# Designing a nanobody against an HPr domain-containing protein

The target is an HPr domain-containing protein from Bacillus taeanensis.

Target sequence: MVYPKFKEEIKMKLEKHFVISEGFYTNRVFDFITLSKSVTSTITFYKDNMKANGKDMVRMMSLFLIVKKGDLISITAEGPNADAVLEEIITL

Starting nanobody, numbered sequentially along the chain: QVQLQESGGGLVQAGGSLRLSCAASGNTSSIKFMGWYRQAPGKEREFVAGIVEDDILYADSVKGRFTISRDNAKNTVYLQMNSLKPEDTAVYYCAAFSESTGKDYWGQGTQVTVSS

Backbone model:
């Protein structure tokens, strides 16, 4: 068996989804931004045709102020430790 | 709490201009984001323009035609809308987000109607 090359050590991009529950995601936007600024991975949030880099407050607020219960949010993380970062975001 | 009051809507012919205002009152010192959203009949509310400090974002459909600005002394945000199109017809809502409460606040909306 050949050594597994560190898989895609140059780029590691993972995606997860969650559904907006009643009300509390507006309160959590600062947590998302704070976590996104604390890691080296690039975190991007998506709703429909909108996307926001998690470090970008104006885009994050623009996206999250119009979410409602039942909306689907997609999150991508690209970079080292992307898997762990996505798990932490989801548990916020 | 924060109260938002929009003004400046009305009827205008295509190619015309309107200037919307949104005055914030109450506990305004913790407002981090202010912006404009719009909702046309039968459509979902959509983002138009937003501002955090000096950082500004526009929806692609309004870039180059609309300008958001802020007067911090008056706690007021403006939307200058030029080269208006019938597709811009909507109720325009002002929104704000307060860092201290973690809550968003919305005005009651102002109607903009662009006739051809």
């Amino acid at each position: 068996m050949v050594y597994p090359k560190f898989k895609e050590e140059i780029k590691m991009k993972l995606e997860k989804h969650f559904v907006i529950s009643e009300g509390f995601y507006t309160n959590r936007v600062f947590d998302f931004i704070t976590l996104s600024k604390s890691v080296t991975s690039t975190i991007t949030f998506y709703k429909d045709n909108m996307k926001a880099n998690g470090k970008d407050m104006v885009r994050m607020m623009s996206l999250f102020l119009i979410v409602k219960k039942g909306d689907l949010i997609s999150i991508t993380a690209e970079g080292p430790n992307a898997d762990a970062v996505l798990e932490e975001i989801i548990t916020l | 709490q924060v109260q938002l009051q929009e003004s400046g809507g009305g009827l205008v012919q295509a190619g015309g201009s309107l200037r919307l205002s949104c005055a914030a009152s109450g506990n305004t010192s913790s407002i981090k984001f202010m912006g404009w959203y719009r909702q046309a009949p039968g459509k979902e509310r959509e983002f138009v323009a937003g501002i955090v400090e000096d950082d500004i974002l526009y929806a692609d459909s309004v870039k180059g035609r609309f300008t958001i600005s802020r007067d911090n002394a008056k706690n007021t945000v403006y939307l200058q809308m030029n080269s208006l199109k019938p597709e811009d017809t909507a109720v325009y809502y002002c929104a704000a987000f307060s860092e201290s409460t973690g809550k968003d606040y919305w005005g009651q909306g102002t109607q903009v109607t662009v006739s051809s």

Nothing here comes from a binding experiment: every structure and every outcome is a prediction.

## The CDR2 loop and its CDR3 partner

Problem: What happens when the nanobody's leucine 57, in CDR2, is mutated to arginine?

Solution: Predicted affinity is lower, so the starting design remains the incumbent, the best so far. Leu57 rests against the target's Val58 and Arg59, whereas the mutant cannot be placed reliably. Arginine probably suits neither the nonpolar valine nor the neighbouring positive charge.

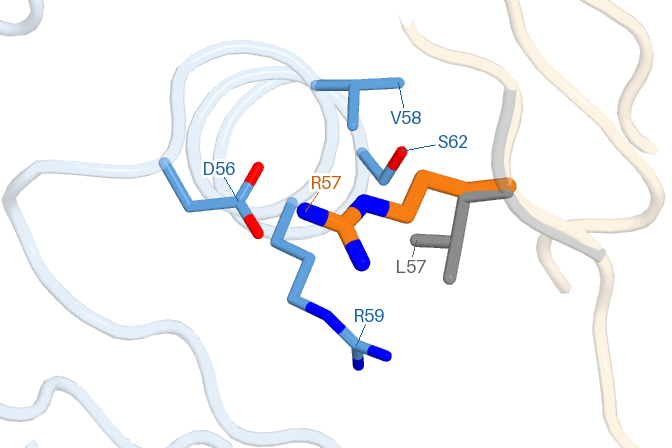
Leucine 57 to arginine, overlaid on the incumbent's pose near the target's Val58 and Arg59, with the old side chain gray, the new one orange and target residues blue. Throughout, dashed lines are the polar contacts of just the one model drawn; the text follows the consensus of the predictions, so the two can differ.

Problem: How does the nanobody fare with aspartate 55 to glutamate in CDR2 and phenylalanine 97 to leucine in CDR3?

Solution: The pair is predicted to diminish binding and is dropped. Asp55 lies against the target's Val58, and Phe97 against its Thr26 and Met61. Both mutations are chemically mild, yet no dependable complex emerges, and either could be responsible.

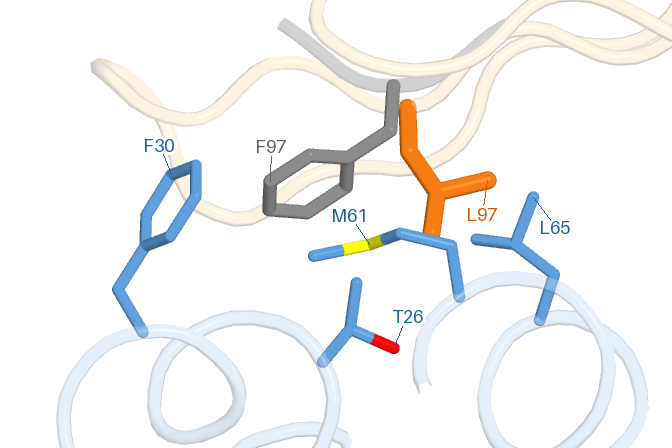
Phenylalanine 97 to leucine, overlaid on the incumbent's pose near the target's Thr26, Phe30, Met61 and Leu65.

Problem: What does valine 52 to tyrosine do in CDR2?

Solution: Predicted affinity is higher, and this mutant becomes the incumbent. Tyr52 meets the same target residues as valine, Met57 and Val58, but its broad ring plausibly covers more of their nonpolar surface. In the nanobody's framework, Trp106 gains contact with the target's Ile66, while Tyr37 loses the target's Leu65.

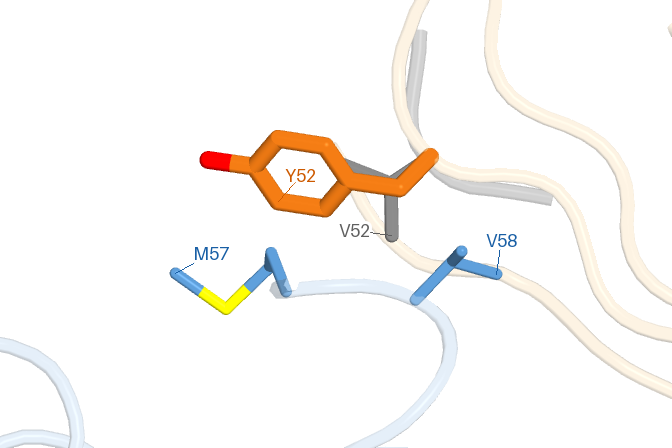
Valine 52 to tyrosine, beside the target's Met57 and Val58.

Problem: What follows from combining leucine 57 to phenylalanine with phenylalanine 97 to arginine?

Solution: Predicted affinity is much lower, and the incumbent stays. The original side chains cover the target's Val58 and Arg59, and its Thr26 and Met61, respectively; the mutant has no trustworthy placement. A charge beside Met61 may be costly, but the bulkier ring at 57 could also contribute.

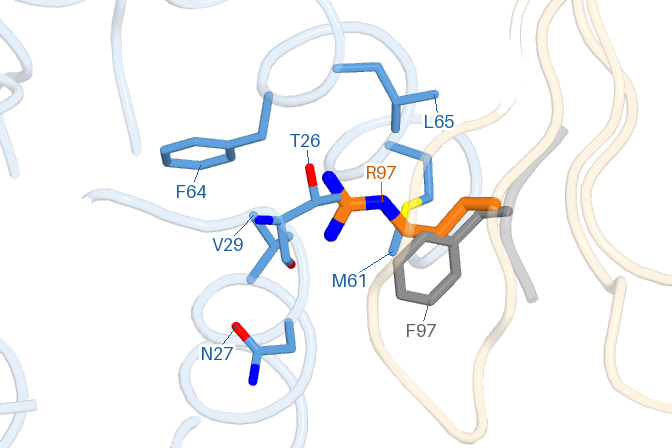
Phenylalanine 97 to arginine, overlaid on the incumbent's pose near the target's Thr26, Met61, Phe64 and Leu65.

Problem: What is the effect of glycine 50 to proline with isoleucine 51 to valine, both in CDR2?

Solution: Together they are predicted to diminish binding, so neither is kept. Both original residues only graze the target's Val58. Val51 still does, and Pro50 now presses on the target's Ser62. The nanobody's Tyr37 regains Leu65, and its Glu44 forms a salt bridge with the target's Lys47. These added contacts do not explain the decline, though proline may strain the backbone.

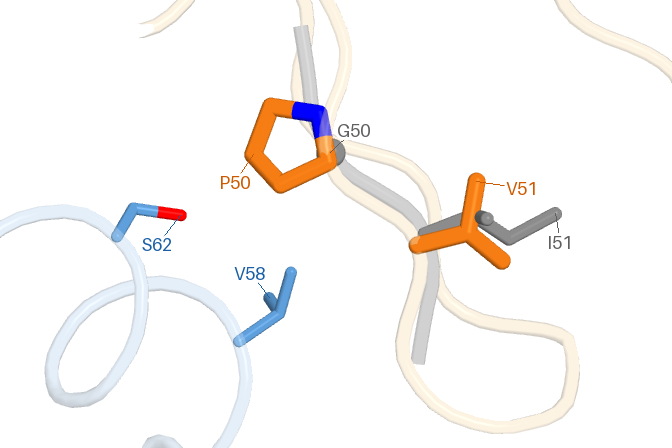
Glycine 50 to proline and isoleucine 51 to valine, beside the target's Val58 and Ser62.

## CDR1 and CDR2 around the target's Val58

Problem: Does phenylalanine 33 to tyrosine, in CDR1, make a difference?

Solution: Predicted affinity is essentially unchanged, and the incumbent keeps Phe33. Either ring sits against the target's Val58, Met61 and Leu65. The hydroxyl appears to be tolerated without adding anything in this setting.

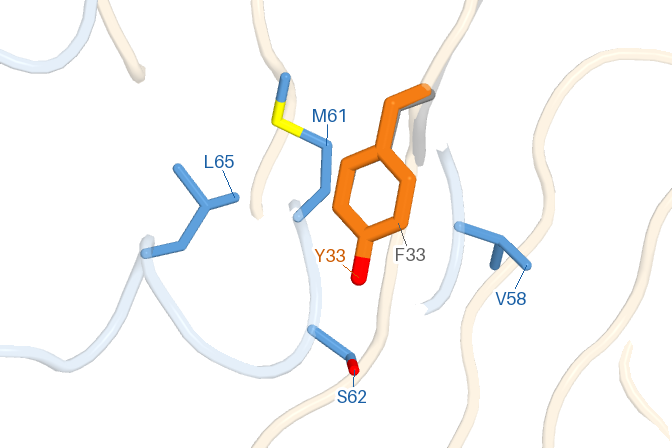
Phenylalanine 33 to tyrosine, among the target's Val58, Met61, Ser62 and Leu65.

Problem: How does the design respond to aspartate 55 to tryptophan?

Solution: This mutation is predicted to diminish binding sharply and is discarded. Asp55 touches the target's Val58, but with tryptophan the binding arrangement becomes uncertain. A large ring might seem a natural partner for valine, yet it may crowd this spot or disturb the loop.

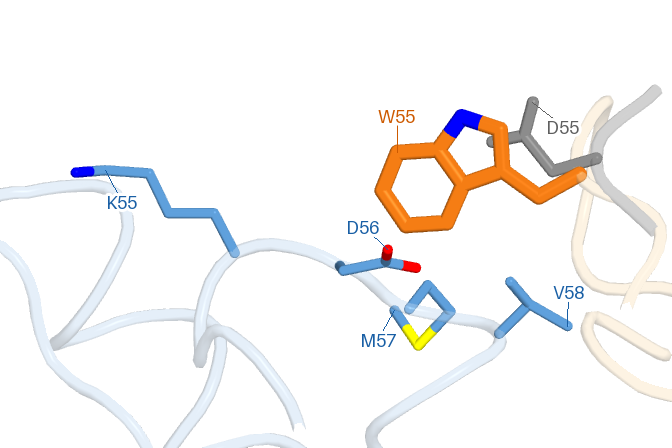
Aspartate 55 to tryptophan, overlaid on the incumbent's pose near the target's Lys55, Asp56, Met57 and Val58.

Problem: What about aspartate 55 to serine?

Solution: Predicted affinity is again far lower, so Asp55 stays. The contact with the target's Val58 gives way to an unreliable model. Because serine is small, crowding cannot be the whole explanation at this position. Aspartate's charge or its influence on loop shape may matter.

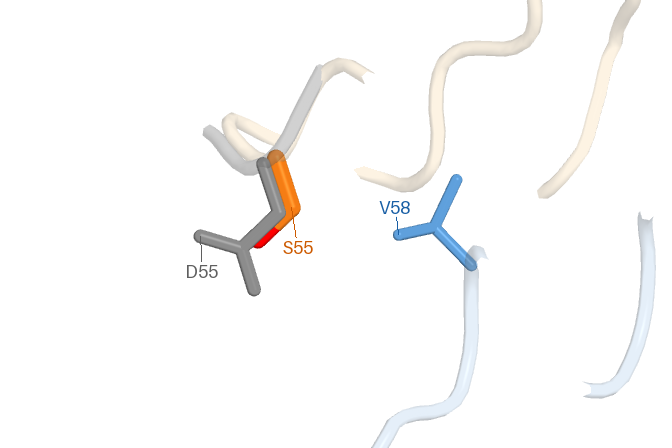
Aspartate 55 to serine, beside the target's Val58.

Problem: What comes of mutating tyrosine 52 to glutamate?

Solution: The incumbent holds, because predicted affinity is much lower. Tyr52 covers the target's Met57 and Val58, while the glutamate version finds no convincing fit. Those nonpolar side chains offer nothing to compensate a carboxylate for losing its surrounding water, a likely reason for the drop.

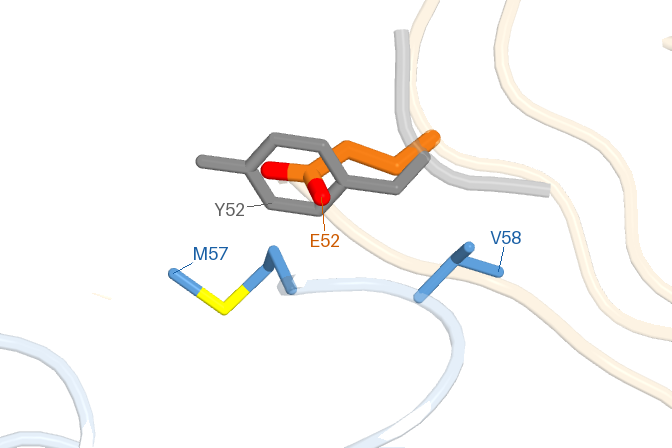
Tyrosine 52 to glutamate, overlaid on the incumbent's pose near the target's Met57 and Val58.

Problem: What happens with phenylalanine 33 to lysine together with glycine 50 to aspartate?

Solution: A large loss of binding is predicted, and both are rejected. Phe33 lies on the target's Val58, Met61 and Leu65, and Gly50 brushes Val58. The mutant's position on the target is unresolved. Two charges enter a mostly nonpolar region and a ring leaves, so the cost cannot be assigned to one mutation.

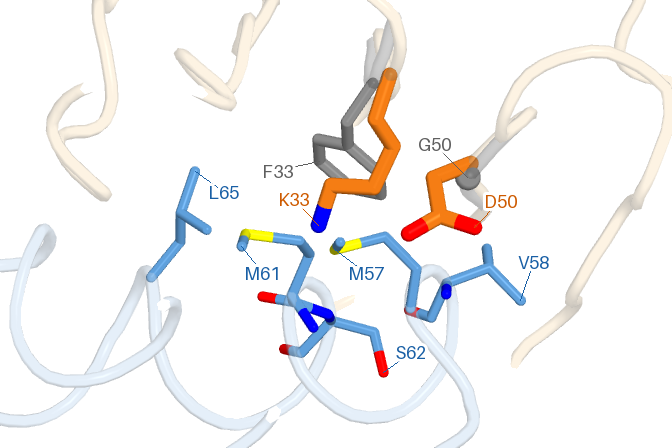
Phenylalanine 33 to lysine and glycine 50 to aspartate, overlaid on the incumbent's pose near the target's Val58, Met61, Ser62 and Leu65.

Problem: How does tyrosine 52 to asparagine compare with the incumbent?

Solution: Its predicted affinity is far lower, and Tyr52 is retained. The packing against the target's Met57 and Val58 is replaced by no credible arrangement. Asparagine is neutral, so charge alone cannot account for the pattern. Taken with valine, tyrosine and glutamate, it suggests a need for nonpolar surface.

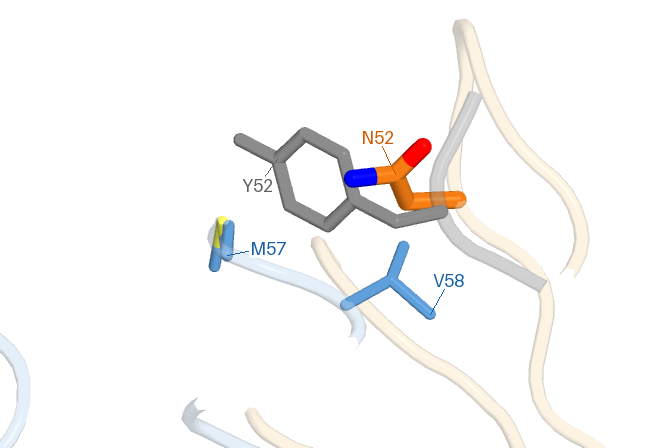
Tyrosine 52 to asparagine, beside the target's Met57 and Val58.

Problem: What does glycine 50 to tyrosine do?

Solution: It is predicted to diminish binding greatly and is not carried forward. Gly50 makes only glancing contact with the target's Val58, and the tyrosine mutant cannot be positioned with confidence. A lightly touching glycine need not mark a cavity: it may be what lets the two surfaces approach.

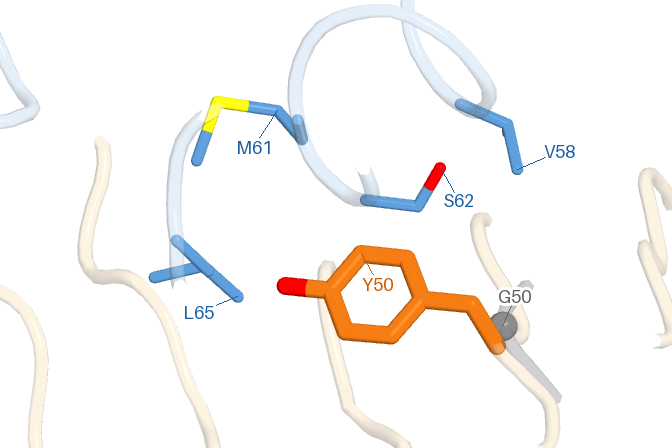
Glycine 50 to tyrosine, near the target's Val58, Met61, Ser62 and Leu65.

## Along the target's Met61, Ser62 and Leu65

Problem: What is the result of aspartate 104 to threonine, in CDR3?

Solution: The mutation is predicted to boost binding and joins Tyr52 in the new incumbent. Asp104 hydrogen-bonds to the target's Thr26 and leans on its Leu65. Thr104 keeps only the Leu65 contact, and the nanobody's Trp106 loses its own contact with that leucine. These losses do not explain the gain. Perhaps a neutral side chain with a methyl group is easier to bury beside leucine.

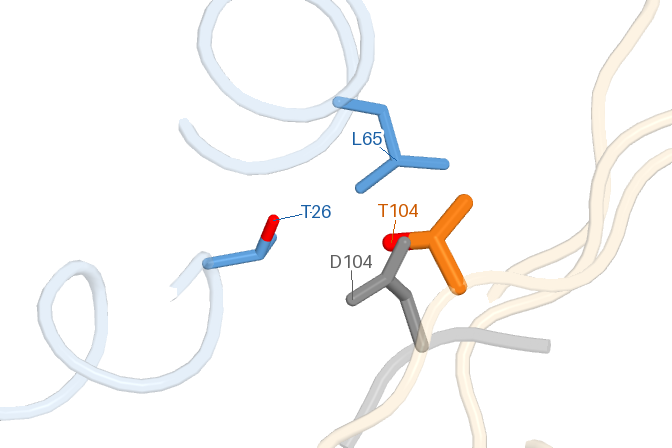
Aspartate 104 to threonine, beside the target's Thr26 and Leu65.

Problem: How does this incumbent take glycine 50 to glutamate?

Solution: Predicted affinity is much lower, so glycine stays. Gly50 now skims the target's Val58 and Ser62, and glutamate leaves the complex poorly defined. Every replacement tried here, alone or paired, has fared worse, which points to limited room or a backbone that prefers glycine.

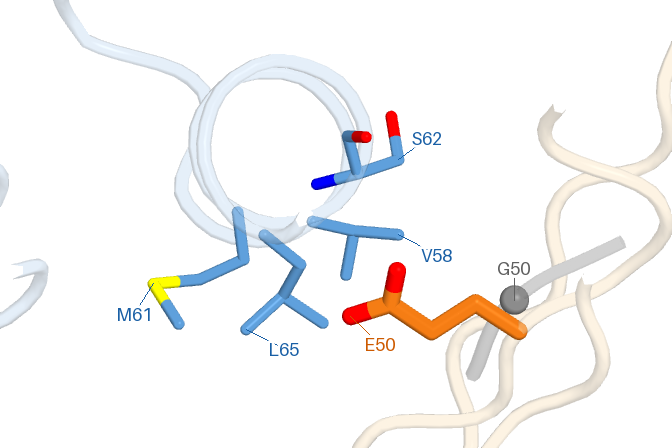
Glycine 50 to glutamate, near the target's Val58, Met61, Ser62 and Leu65.

Problem: What changes with phenylalanine 33 to asparagine?

Solution: Predicted affinity falls steeply, and the mutation is set aside. In the current incumbent, Phe33 spans the target's Met61, Ser62 and Leu65. Asn33 reaches only Met61, and the nanobody's Trp106 loses the target's Ile66. A short polar side chain apparently cannot fill the ring's place.

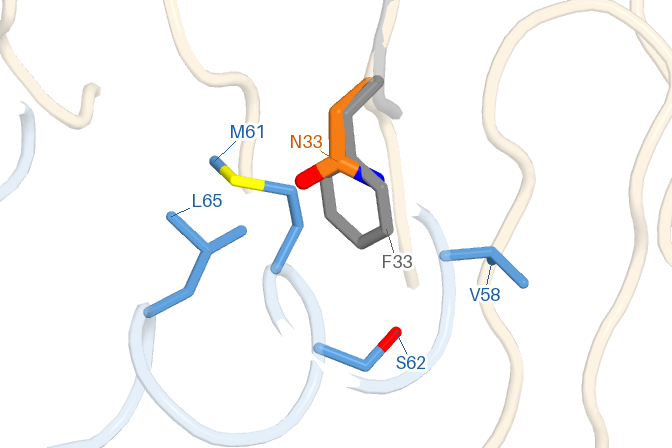
Phenylalanine 33 to asparagine, among the target's Val58, Met61, Ser62 and Leu65.

Problem: What is the outcome of phenylalanine 33 to methionine with phenylalanine 97 to valine?

Solution: This combination is predicted to diminish binding substantially, leaving the incumbent in place. Phe33 covers the target's Met61, Ser62 and Leu65, while Phe97 now reaches its Thr26, Asn27, Phe30, Met61 and Leu65. No reliable fit is found for the mutant. Both replacements are nonpolar, so lost shape or bulk may be the cause, at either position or both.

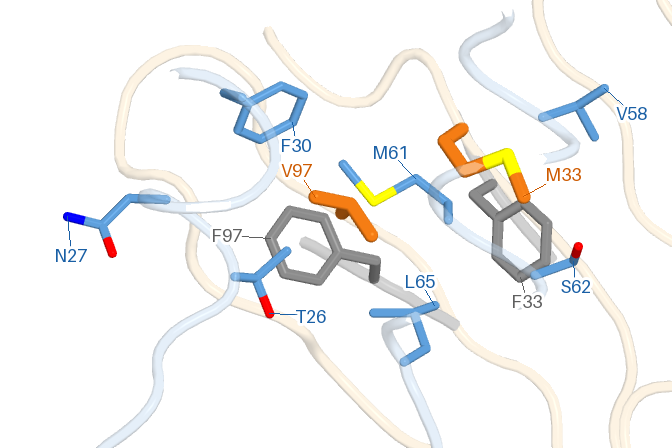
Phenylalanine 33 to methionine and phenylalanine 97 to valine, near the target's Thr26, Phe30, Met61, Ser62 and Leu65.

Problem: Back in CDR2, what does aspartate 55 to glycine do?

Solution: Far lower predicted affinity keeps Asp55 in the incumbent. Without the side chain that touches the target's Val58, the docking is uncertain. That modest contact does not explain why large and small replacements both fare so poorly. A role in shaping CDR2 is possible but unproven.

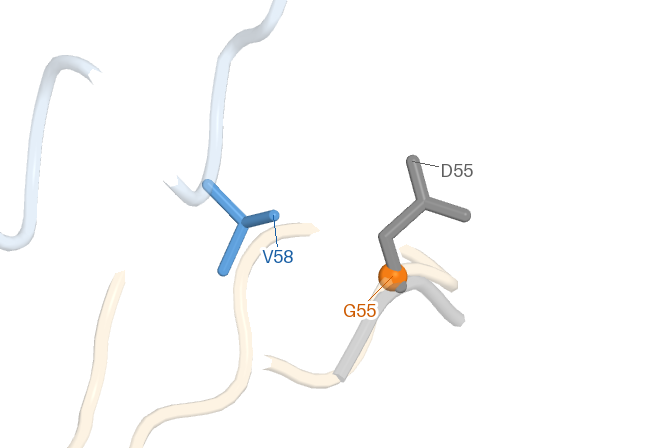
Aspartate 55 to glycine, overlaid on the incumbent's pose near the target's Val58.

Problem: How does phenylalanine 33 to threonine fare?

Solution: Predicted affinity is much lower, and the incumbent is unchanged. The ring's contacts with the target's Met61, Ser62 and Leu65 have no dependable counterpart in the mutant. Threonine is probably too short and polar to span them, consistent with asparagine's result and the tolerance for tyrosine.

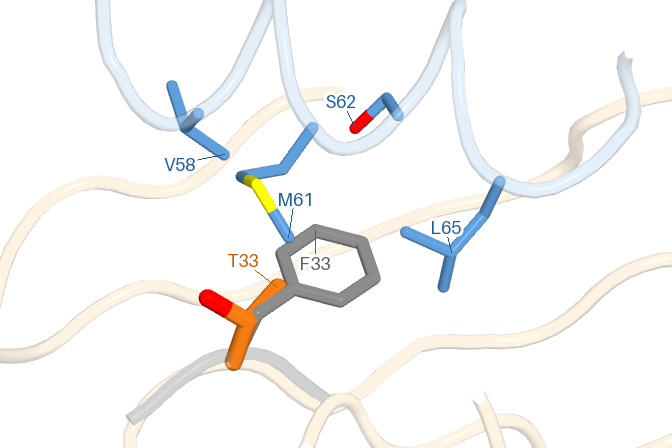
Phenylalanine 33 to threonine, overlaid on the incumbent's pose near the target's Val58, Met61, Ser62 and Leu65.

Problem: What happens when phenylalanine 33 to tyrosine is paired with phenylalanine 97 to isoleucine?

Solution: The pair is predicted to boost binding and gives a new incumbent. Tyr33 keeps the target's Met61, Ser62 and Leu65, adds Val58 and hydrogen-bonds to Ser62. Ile97 gives up the target's polar Thr26 and Asn27 but holds Phe30, Met61 and Leu65. The nanobody's Thr104 now touches Thr26, and its Trp106 returns to Leu65.

The smaller isoleucine may let the neighbouring side chains settle more snugly. However, Tyr33 alone made no difference in an earlier incumbent and Ile97 is never tried alone, so the credit belongs to the pair.

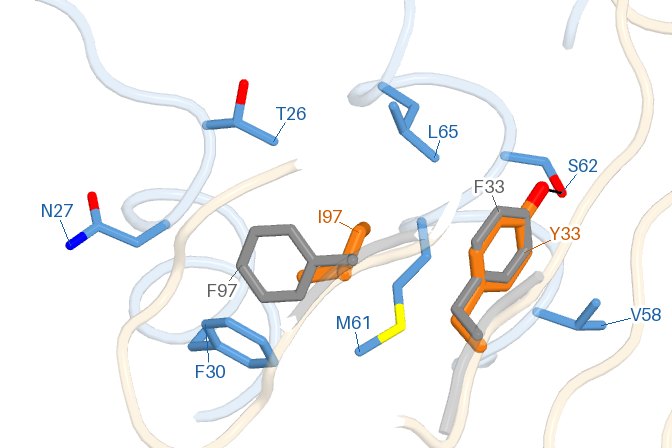
Phenylalanine 33 to tyrosine and phenylalanine 97 to isoleucine, near the target's Phe30, Val58, Met61, Ser62 and Leu65.

## The whole interface

The best design carries valine 52 to tyrosine, aspartate 104 to threonine, phenylalanine 33 to tyrosine and phenylalanine 97 to isoleucine. Its predicted affinity is far higher than the starting design's, and its interface is modelled with confidence.

Final sequence: QVQLQESGGGLVQAGGSLRLSCAASGNTSSIKYMGWYRQAPGKEREFVAGIYEDDILYADSVKGRFTISRDNAKNTVYLQMNSLKPEDTAVYYCAAISESTGKTYWGQGTQVTVSS

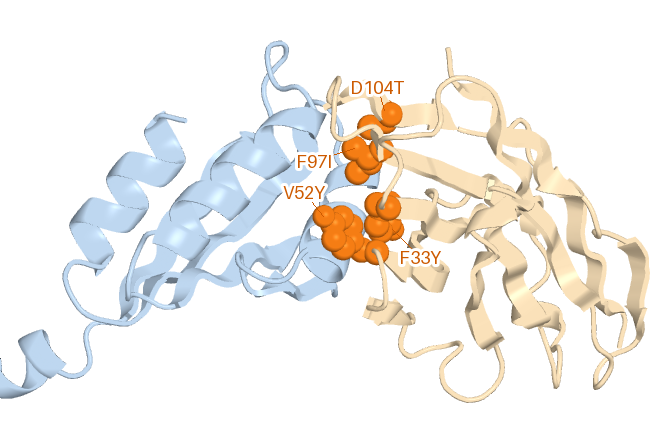
The whole final complex, with the target pale blue, the nanobody pale orange and the side chains that differ from the start as orange spheres.

## What this target wants from a binder

The predictions favor covering a largely nonpolar helical surface formed by the target's Phe30, Met57, Val58, Met61, Leu65 and Ile66. On the nanobody, they favor an aromatic ring at 33 and tyrosine at 52, the latter lying across the target's Met57, Val58 and Met61. Position 97 seems to need a nonpolar side chain of suitable shape, with isoleucine favored in combination with Tyr33. At 104, neutral threonine is preferred to aspartate.

The framework also takes part, although no round tests it. The nanobody's Tyr37 hydrogen-bonds to the backbone of the target's Ser62 and lies against Leu65 and Ile66. Its Phe47 meets the target's Met50 and Ser62, its Trp106 meets Leu65, and its Glu44 forms a salt bridge with the target's Lys68.

In CDR2, the predictions favor keeping Gly50, Asp55 and Leu57. They argue against added bulk at 50, short polar or charged side chains at 33 and 52, and arginine at 57, which faces the target's Arg59.